Designing a nanobody against bacterial phosphopantetheine adenylyltransferase

The nanobody covers a patch of bacterial phosphopantetheine adenylyltransferase formed by two helices and an adjoining loop, where nonpolar side chains lie among charged ones. Every structure and outcome here is a computed prediction, and none rests on a binding measurement.

Target sequence: MSTAVFPGSFDPVTTGHVDLIRRASRMFDRLVVGVLVNSAKQPLFSKEERVAMLREITADQDNIEVSSFEGLLVDFVKEQHADAIVRGLRTPGDFEYELPLAQANHKLSVQADTIFLASAPEYSYISSSAVRELLRYQADISGYVPETVLRYMREHGVVSN

Starting nanobody: DVQLVESGGGLVQAGGSLRVSCAASGRTFIAALMGWFRQAPGKEREFVAAITGILGNTYYADSVKGRFTISRDSAKNTVYLQMNSLKPEDTAVYYCAAAEKISKTRLYLPEHYNYWGQGTQVTVSS

A model of the two together, with the target as the first chain:
């Protein structure tokens, strides 16, 4: 009966994302992982790749759906008939950034309530932005992305080693 | 709009090997799940193997583990089933199937798959 949306770019999906997604999926009857399709000039992975990766990673839980969206998050929430938006918090700075966004979304739709889920400490430094930065400098990203995603990246020349 | 075409079936002696192929066409091959099922005369269609579309995770029926290998070639939109150490009981029509969703608990079920090929006959003689 209850539905939540977990939105993000997931470019790429990280181990921190997977932890939060699995925890959120246990709190709601249905969890929709929403892949934001923006006008970003050069995403690391296509929308299709990101959606497919998330579907494979979450295949063990039948109550998780993966869907892409463009535009306002509140419109996606309405389309999915969701009761809540779930966002992860890694640091106090995340809260300072996320709170105004949550308030703005709620102003646009009174049904767009945001619930914050604290990241486990071991994921505090893990983000898609961190992965992309480490890749630019050819640094080791082991532990930042799921092992199957890392294997895919190696096979497709995204990671040299 | 996915179309699946199997090929590579035939007659082979027990203990031999055979590779069947499934070419996918229509839309982009980044489908969630591709699989093989088989149906012997008078029996129900049974799961053989499956592979996920992007990360390449594989699943096998217990009866074929260690003998059959599923693989894919993303450039050719093709999934292969390499069948080694073939037995007469492997004789069946082999069907390629594709699903838009992945479910670890449901991937063994024919009703999970949205698209099906016409099948290719594999006959293993004693």

Residues are numbered sequentially along each chain, not by an antibody scheme. Each candidate is made from, and compared with, the best design so far, called the parent.

1. What does A32Y do in CDR1, where the binder's alanine only grazes target Glu56? The candidate underperforms in silico. It has no reliable placement on the target, perhaps because an aromatic ring is too bulky for this position.

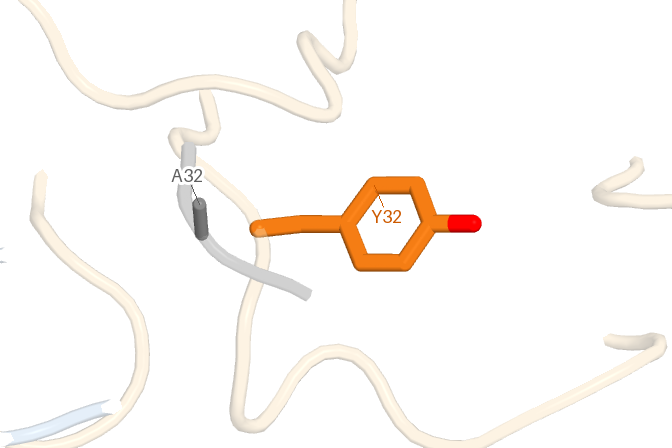
Close-up of A32Y, with the old side chain gray and the new one orange; target residues, blue in these close-ups, are too distant to be drawn here. Throughout, dashed lines are the polar contacts of just the one model drawn; only those that persist from model to model count as bonds in the text.

2. How does I54S fare in CDR2, where the isoleucine rests against target Glu49, Ala52, Met53, Glu56 and Tyr152, and its backbone hydrogen-bonds to Glu56? Predicted binding is much weaker. No convincing complex emerges, and a small, polar serine probably cannot cover the nonpolar surface between the helices.

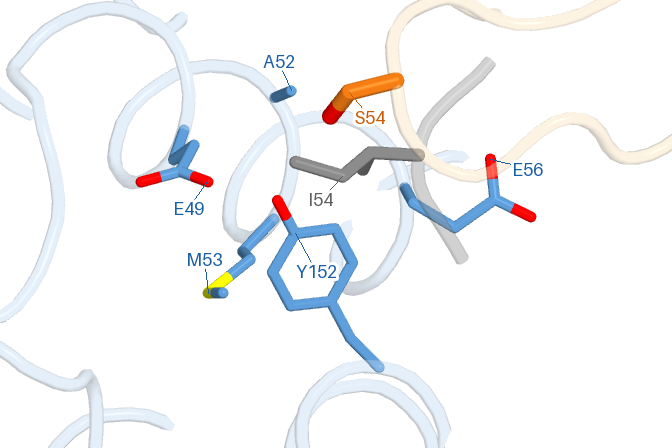
I54S, shown with target Glu49, Ala52, Met53, Glu56 and Tyr152.

3. What follows from L55H, given that the leucine nestles among target Met53, Glu56, Ile57, Thr148, Val149 and Tyr152, with backbone hydrogen bonds to Glu56 and Arg151? The edit is predicted to be very harmful. The binder's position becomes uncertain, likely because a flat, polar ring suits this mostly hydrophobic pocket poorly.

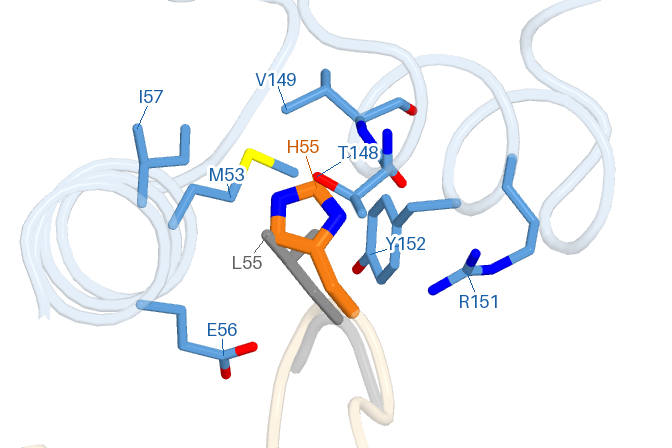
L55H laid onto the parent's pose, with target Met53, Glu56, Ile57, Thr148, Val149, Arg151 and Tyr152.

4. Binder Ile54 touches target Glu49 and Glu56 as well as nonpolar residues, so what does the positive charge of I54K bring? This candidate underperforms badly in silico, with no dependable bound arrangement. As with serine, lost hydrophobic contact is the likely cost, and the nearby acids apparently do not repay it.

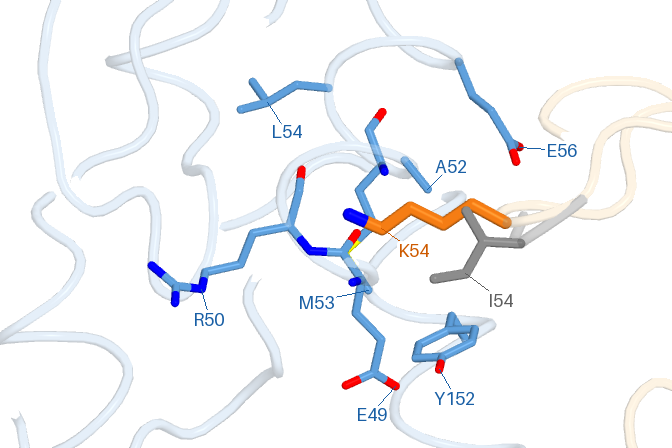
I54K, shown with target Glu49, Arg50, Ala52, Met53, Leu54, Glu56 and Tyr152.

5. What happens when T105S removes a methyl group from the CDR3 threonine that hydrogen-bonds to target Asp62? Predicted binding is stronger, and the candidate becomes the parent. Serine keeps the same bond, so its contacts do not explain the gain, though its hydroxyl may orient more freely.

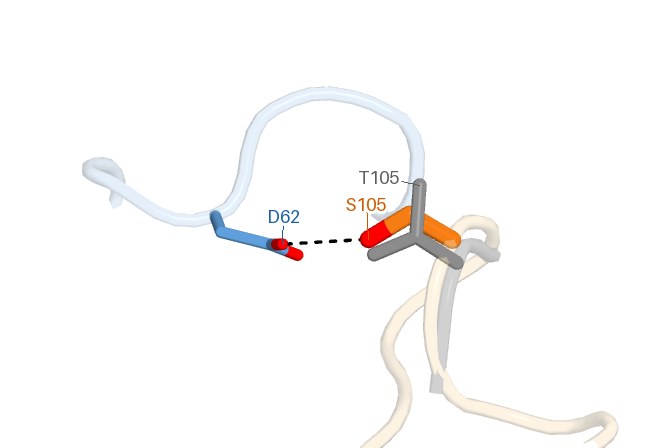
T105S, shown with target Asp62.

6. How does A32N compare with the alanine that brushes target Glu56? The edit is predicted to be deleterious. Asparagine only skims target Arg55, and the backbone of binder Gly53 loses its hydrogen bond to target Glu56. Together with the tyrosine result, this suggests that larger residues here disturb the neighboring CDR2.

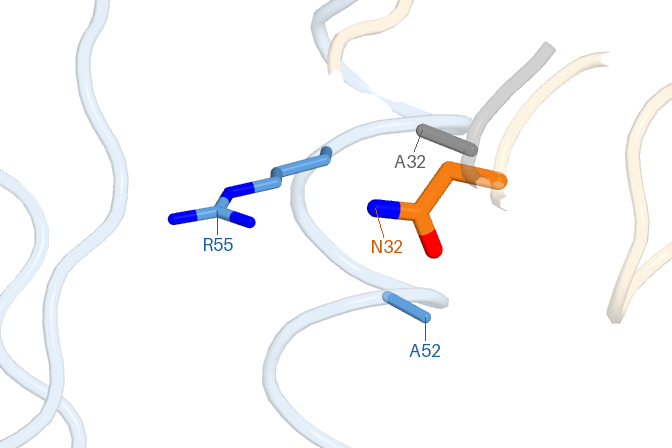
A32N, shown with target Ala52 and Arg55.

7. What is the effect of I102E in CDR3, where the isoleucine leans on target Glu56 and Ala59? Binding is predicted to be far weaker. The nanobody finds no well-defined position, plausibly because the edit trades nonpolar contact for a negative charge beside target Glu56.

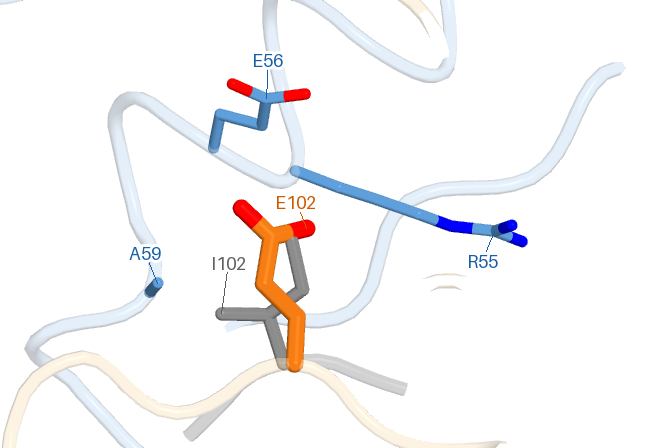
I102E, shown with target Arg55, Glu56 and Ala59.

8. Binder Ser103 hydrogen-bonds to target Asp62, so how does S103I turn out? It underperforms the parent in silico. Isoleucine makes only glancing contact with target Ala59 and Asp62, and a salt bridge from binder Arg106 to Asp62 also disappears. That carboxylate probably needs polar partners.

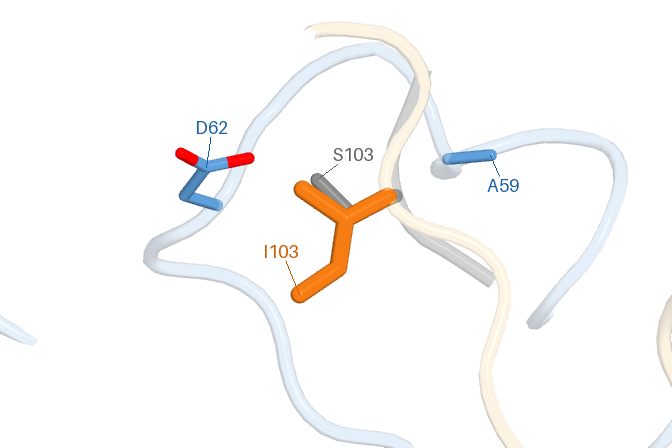
S103I, shown with target Ala59 and Asp62.

9. What comes of I54V/I102V, which shortens both the isoleucine on target Glu49, Ala52, Met53, Glu56 and Tyr152 and the one on Glu56 and Ala59? The pair is predicted to be beneficial, and both edits are carried forward. Binder Val54 retains target Ala52, Met53 and Tyr152 and its backbone bond to Glu56, while binder Val102 retains target Ala59. Shedding packing against the glutamates while keeping nonpolar contacts may help, but neither edit can be credited alone.

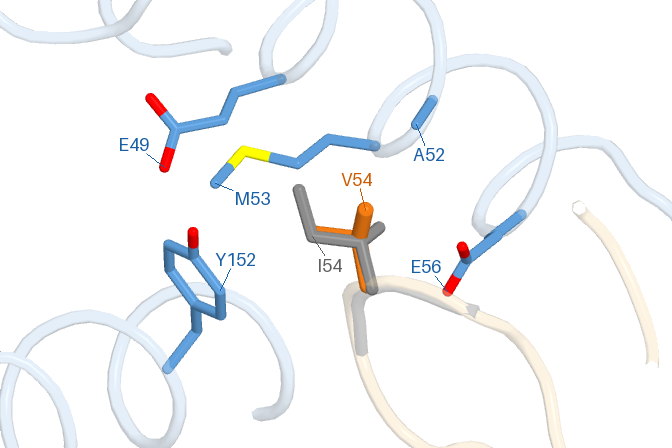
I54V, shown with target Glu49, Ala52, Met53, Glu56 and Tyr152.

10. How does T52I fare, when the binder's threonine both touches and hydrogen-bonds to target Glu56? It is predicted to be strongly deleterious, and no trustworthy complex results. Isoleucine lacks the hydroxyl, so it probably leaves the carboxylate short of a partner and crowded by hydrocarbon.

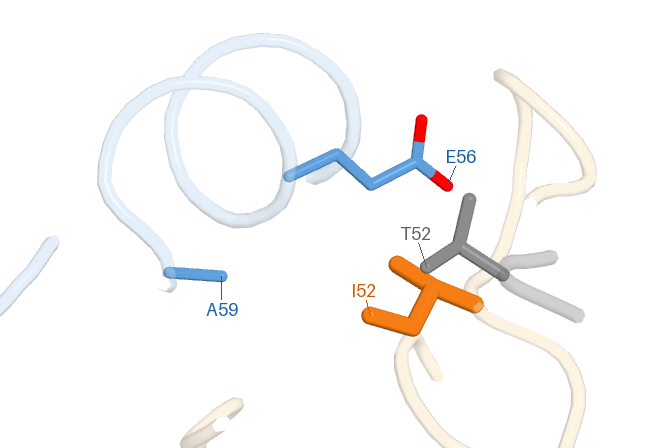
T52I, shown with target Glu56 and Ala59.

11. What does the charge reversal K104D do, where the lysine lies against target Asp60 and shares a backbone-to-backbone hydrogen bond with Ala59? Predicted binding is much weaker. Aspartate keeps that bond and contacts both target residues, so lost contact is not the explanation. Repulsion from target Asp60 and Asp62 is a likelier cause.

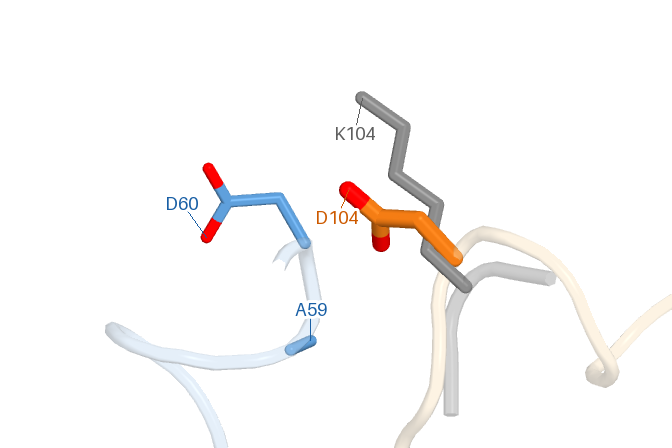
K104D, shown with target Ala59 and Asp60.

12. And what of K104V, which replaces the same lysine beside target Ala59 and Asp60? This candidate outperforms the parent in silico and takes its place. Valine preserves the backbone bond and fits against both residues. Its short, branched side chain may steady the backbone while adding contact without aspartate's charge.

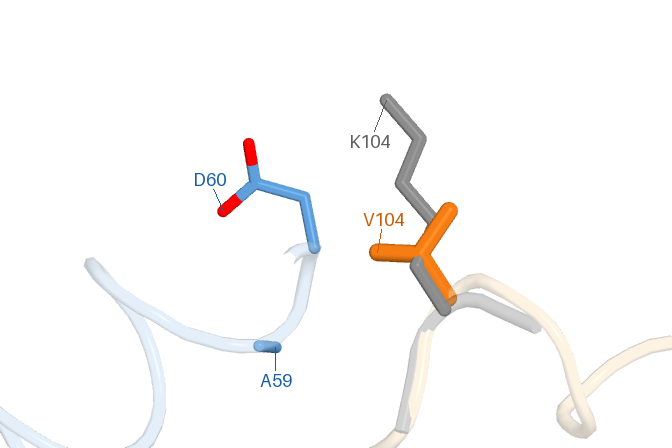
K104V, shown with target Ala59 and Asp60.

13. What happens when S103P puts proline in place of the serine bonded to target Asp62? The edit is predicted to be very harmful, leaving the binding geometry unresolved. Like isoleucine, proline removes the hydroxyl, and its ring may also distort CDR3 next to the backbone bond with target Ala59.

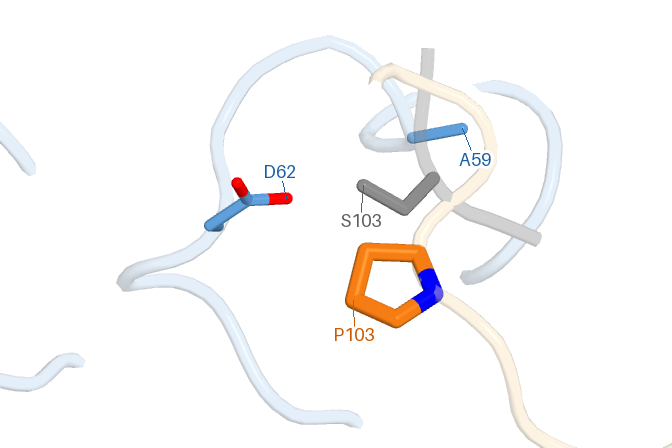
S103P laid onto the parent's pose, with target Ala59 and Asp62.

14. How does L55W do in the leucine's pocket of target Met53, Glu56, Ile57, Thr148, Val149 and Tyr152? It underperforms by a wide margin in silico. No credible bound position is found. Tryptophan is hydrophobic but probably too large, which, alongside the histidine result, suggests that the pocket selects for leucine's shape.

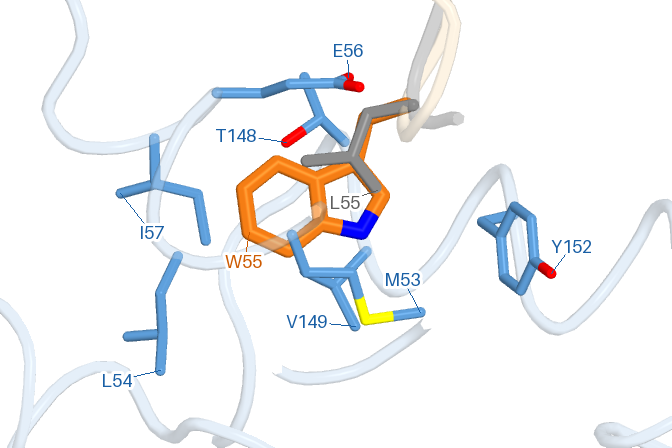
L55W laid onto the parent's pose, with target Met53, Leu54, Glu56, Ile57, Thr148, Val149 and Tyr152.

15. What does N57I change in CDR2, where the asparagine only just reaches target Glu56, Thr148 and Arg151? The edit is predicted to be helpful and joins the parent. The binder's new Ile57 settles against target Glu56 and Thr148, probably turning a loose polar edge into useful packing.

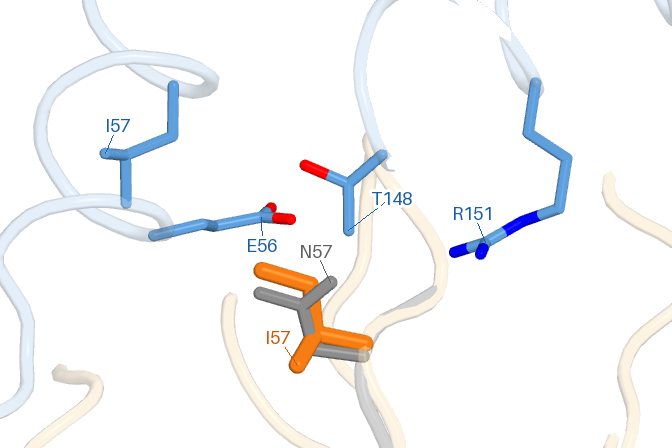
N57I, shown with target Glu56, Ile57, Thr148 and Arg151.

16. Binder Gly53 hydrogen-bonds to target Glu56 through its backbone, so what does G53E do? It is predicted to be about neutral, and the parent keeps its glycine. The backbone bond survives and the glutamate adds no contact, suggesting that its charge points away from the target.

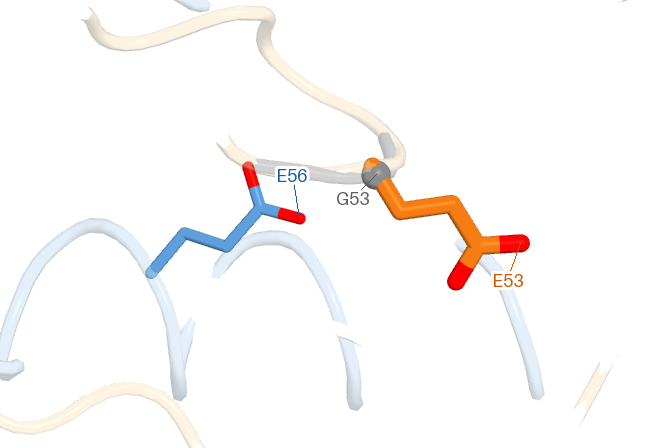
G53E, shown with target Glu56.

17. How does V104M compare with the valine that touches target Ala59 and Asp60 and bonds to the Ala59 backbone? Predicted binding is weaker, so valine stays. Methionine holds the backbone bond and the Asp60 contact but, like lysine before it, lacks the packing against Ala59. A long, flexible side chain seems to fit this loop less well.

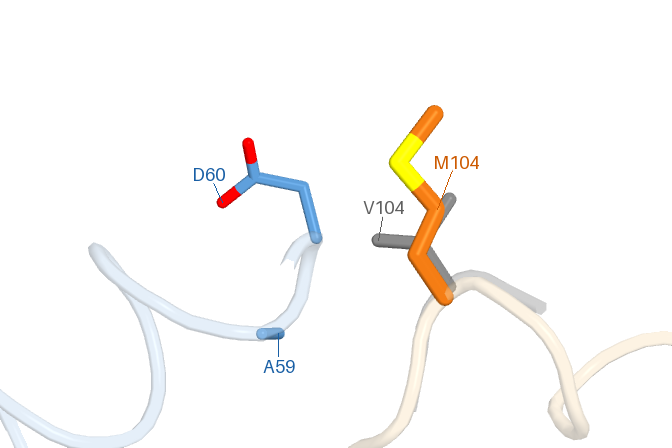
V104M, shown with target Ala59 and Asp60.

The best design overall is candidate 15, which carries I54V/N57I/I102V/K104V/T105S. Its modelled interface is well defined, and its predicted binding is far stronger than that of the starting nanobody.

Final nanobody: DVQLVESGGGLVQAGGSLRVSCAASGRTFIAALMGWFRQAPGKEREFVAAITGVLGITYYADSVKGRFTISRDSAKNTVYLQMNSLKPEDTAVYYCAAAEKVSVSRLYLPEHYNYWGQGTQVTVSS

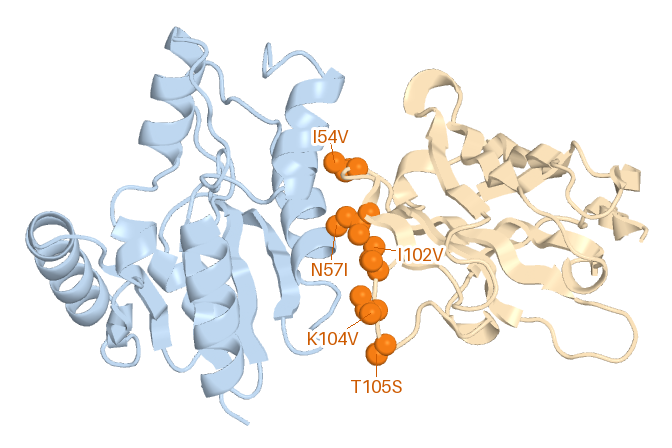
The whole final complex, with the target pale blue, the binder pale orange and the side chains that differ from the start as orange spheres.

On the target's helices, the predictions favor compact aliphatic side chains from CDR2: leucine at binder position 55 in the pocket between the helices, valine at 54 against target Ala52 and Tyr152, and isoleucine at 57 against target Glu56 and Thr148. They also favor surrounding target Glu56 with hydrogen bonds, from the hydroxyl of binder Thr52 and the backbone of positions 53 to 55, while the backbone of 55 and 56 engages target Arg151.

On the target's acidic loop, they favor serines at binder positions 103 and 105 to bond with target Asp62, and valines at 102 and 104 to cover target Ala59, with 104 also pairing backbone to backbone. The valines at 54 and 102 are supported only as a pair.

The predictions argue against polar or charged residues at binder position 54, aromatic rings at 55, acids at 102 or 104, loss of the hydroxyl at 52 or 103, and enlarging the alanine at 32.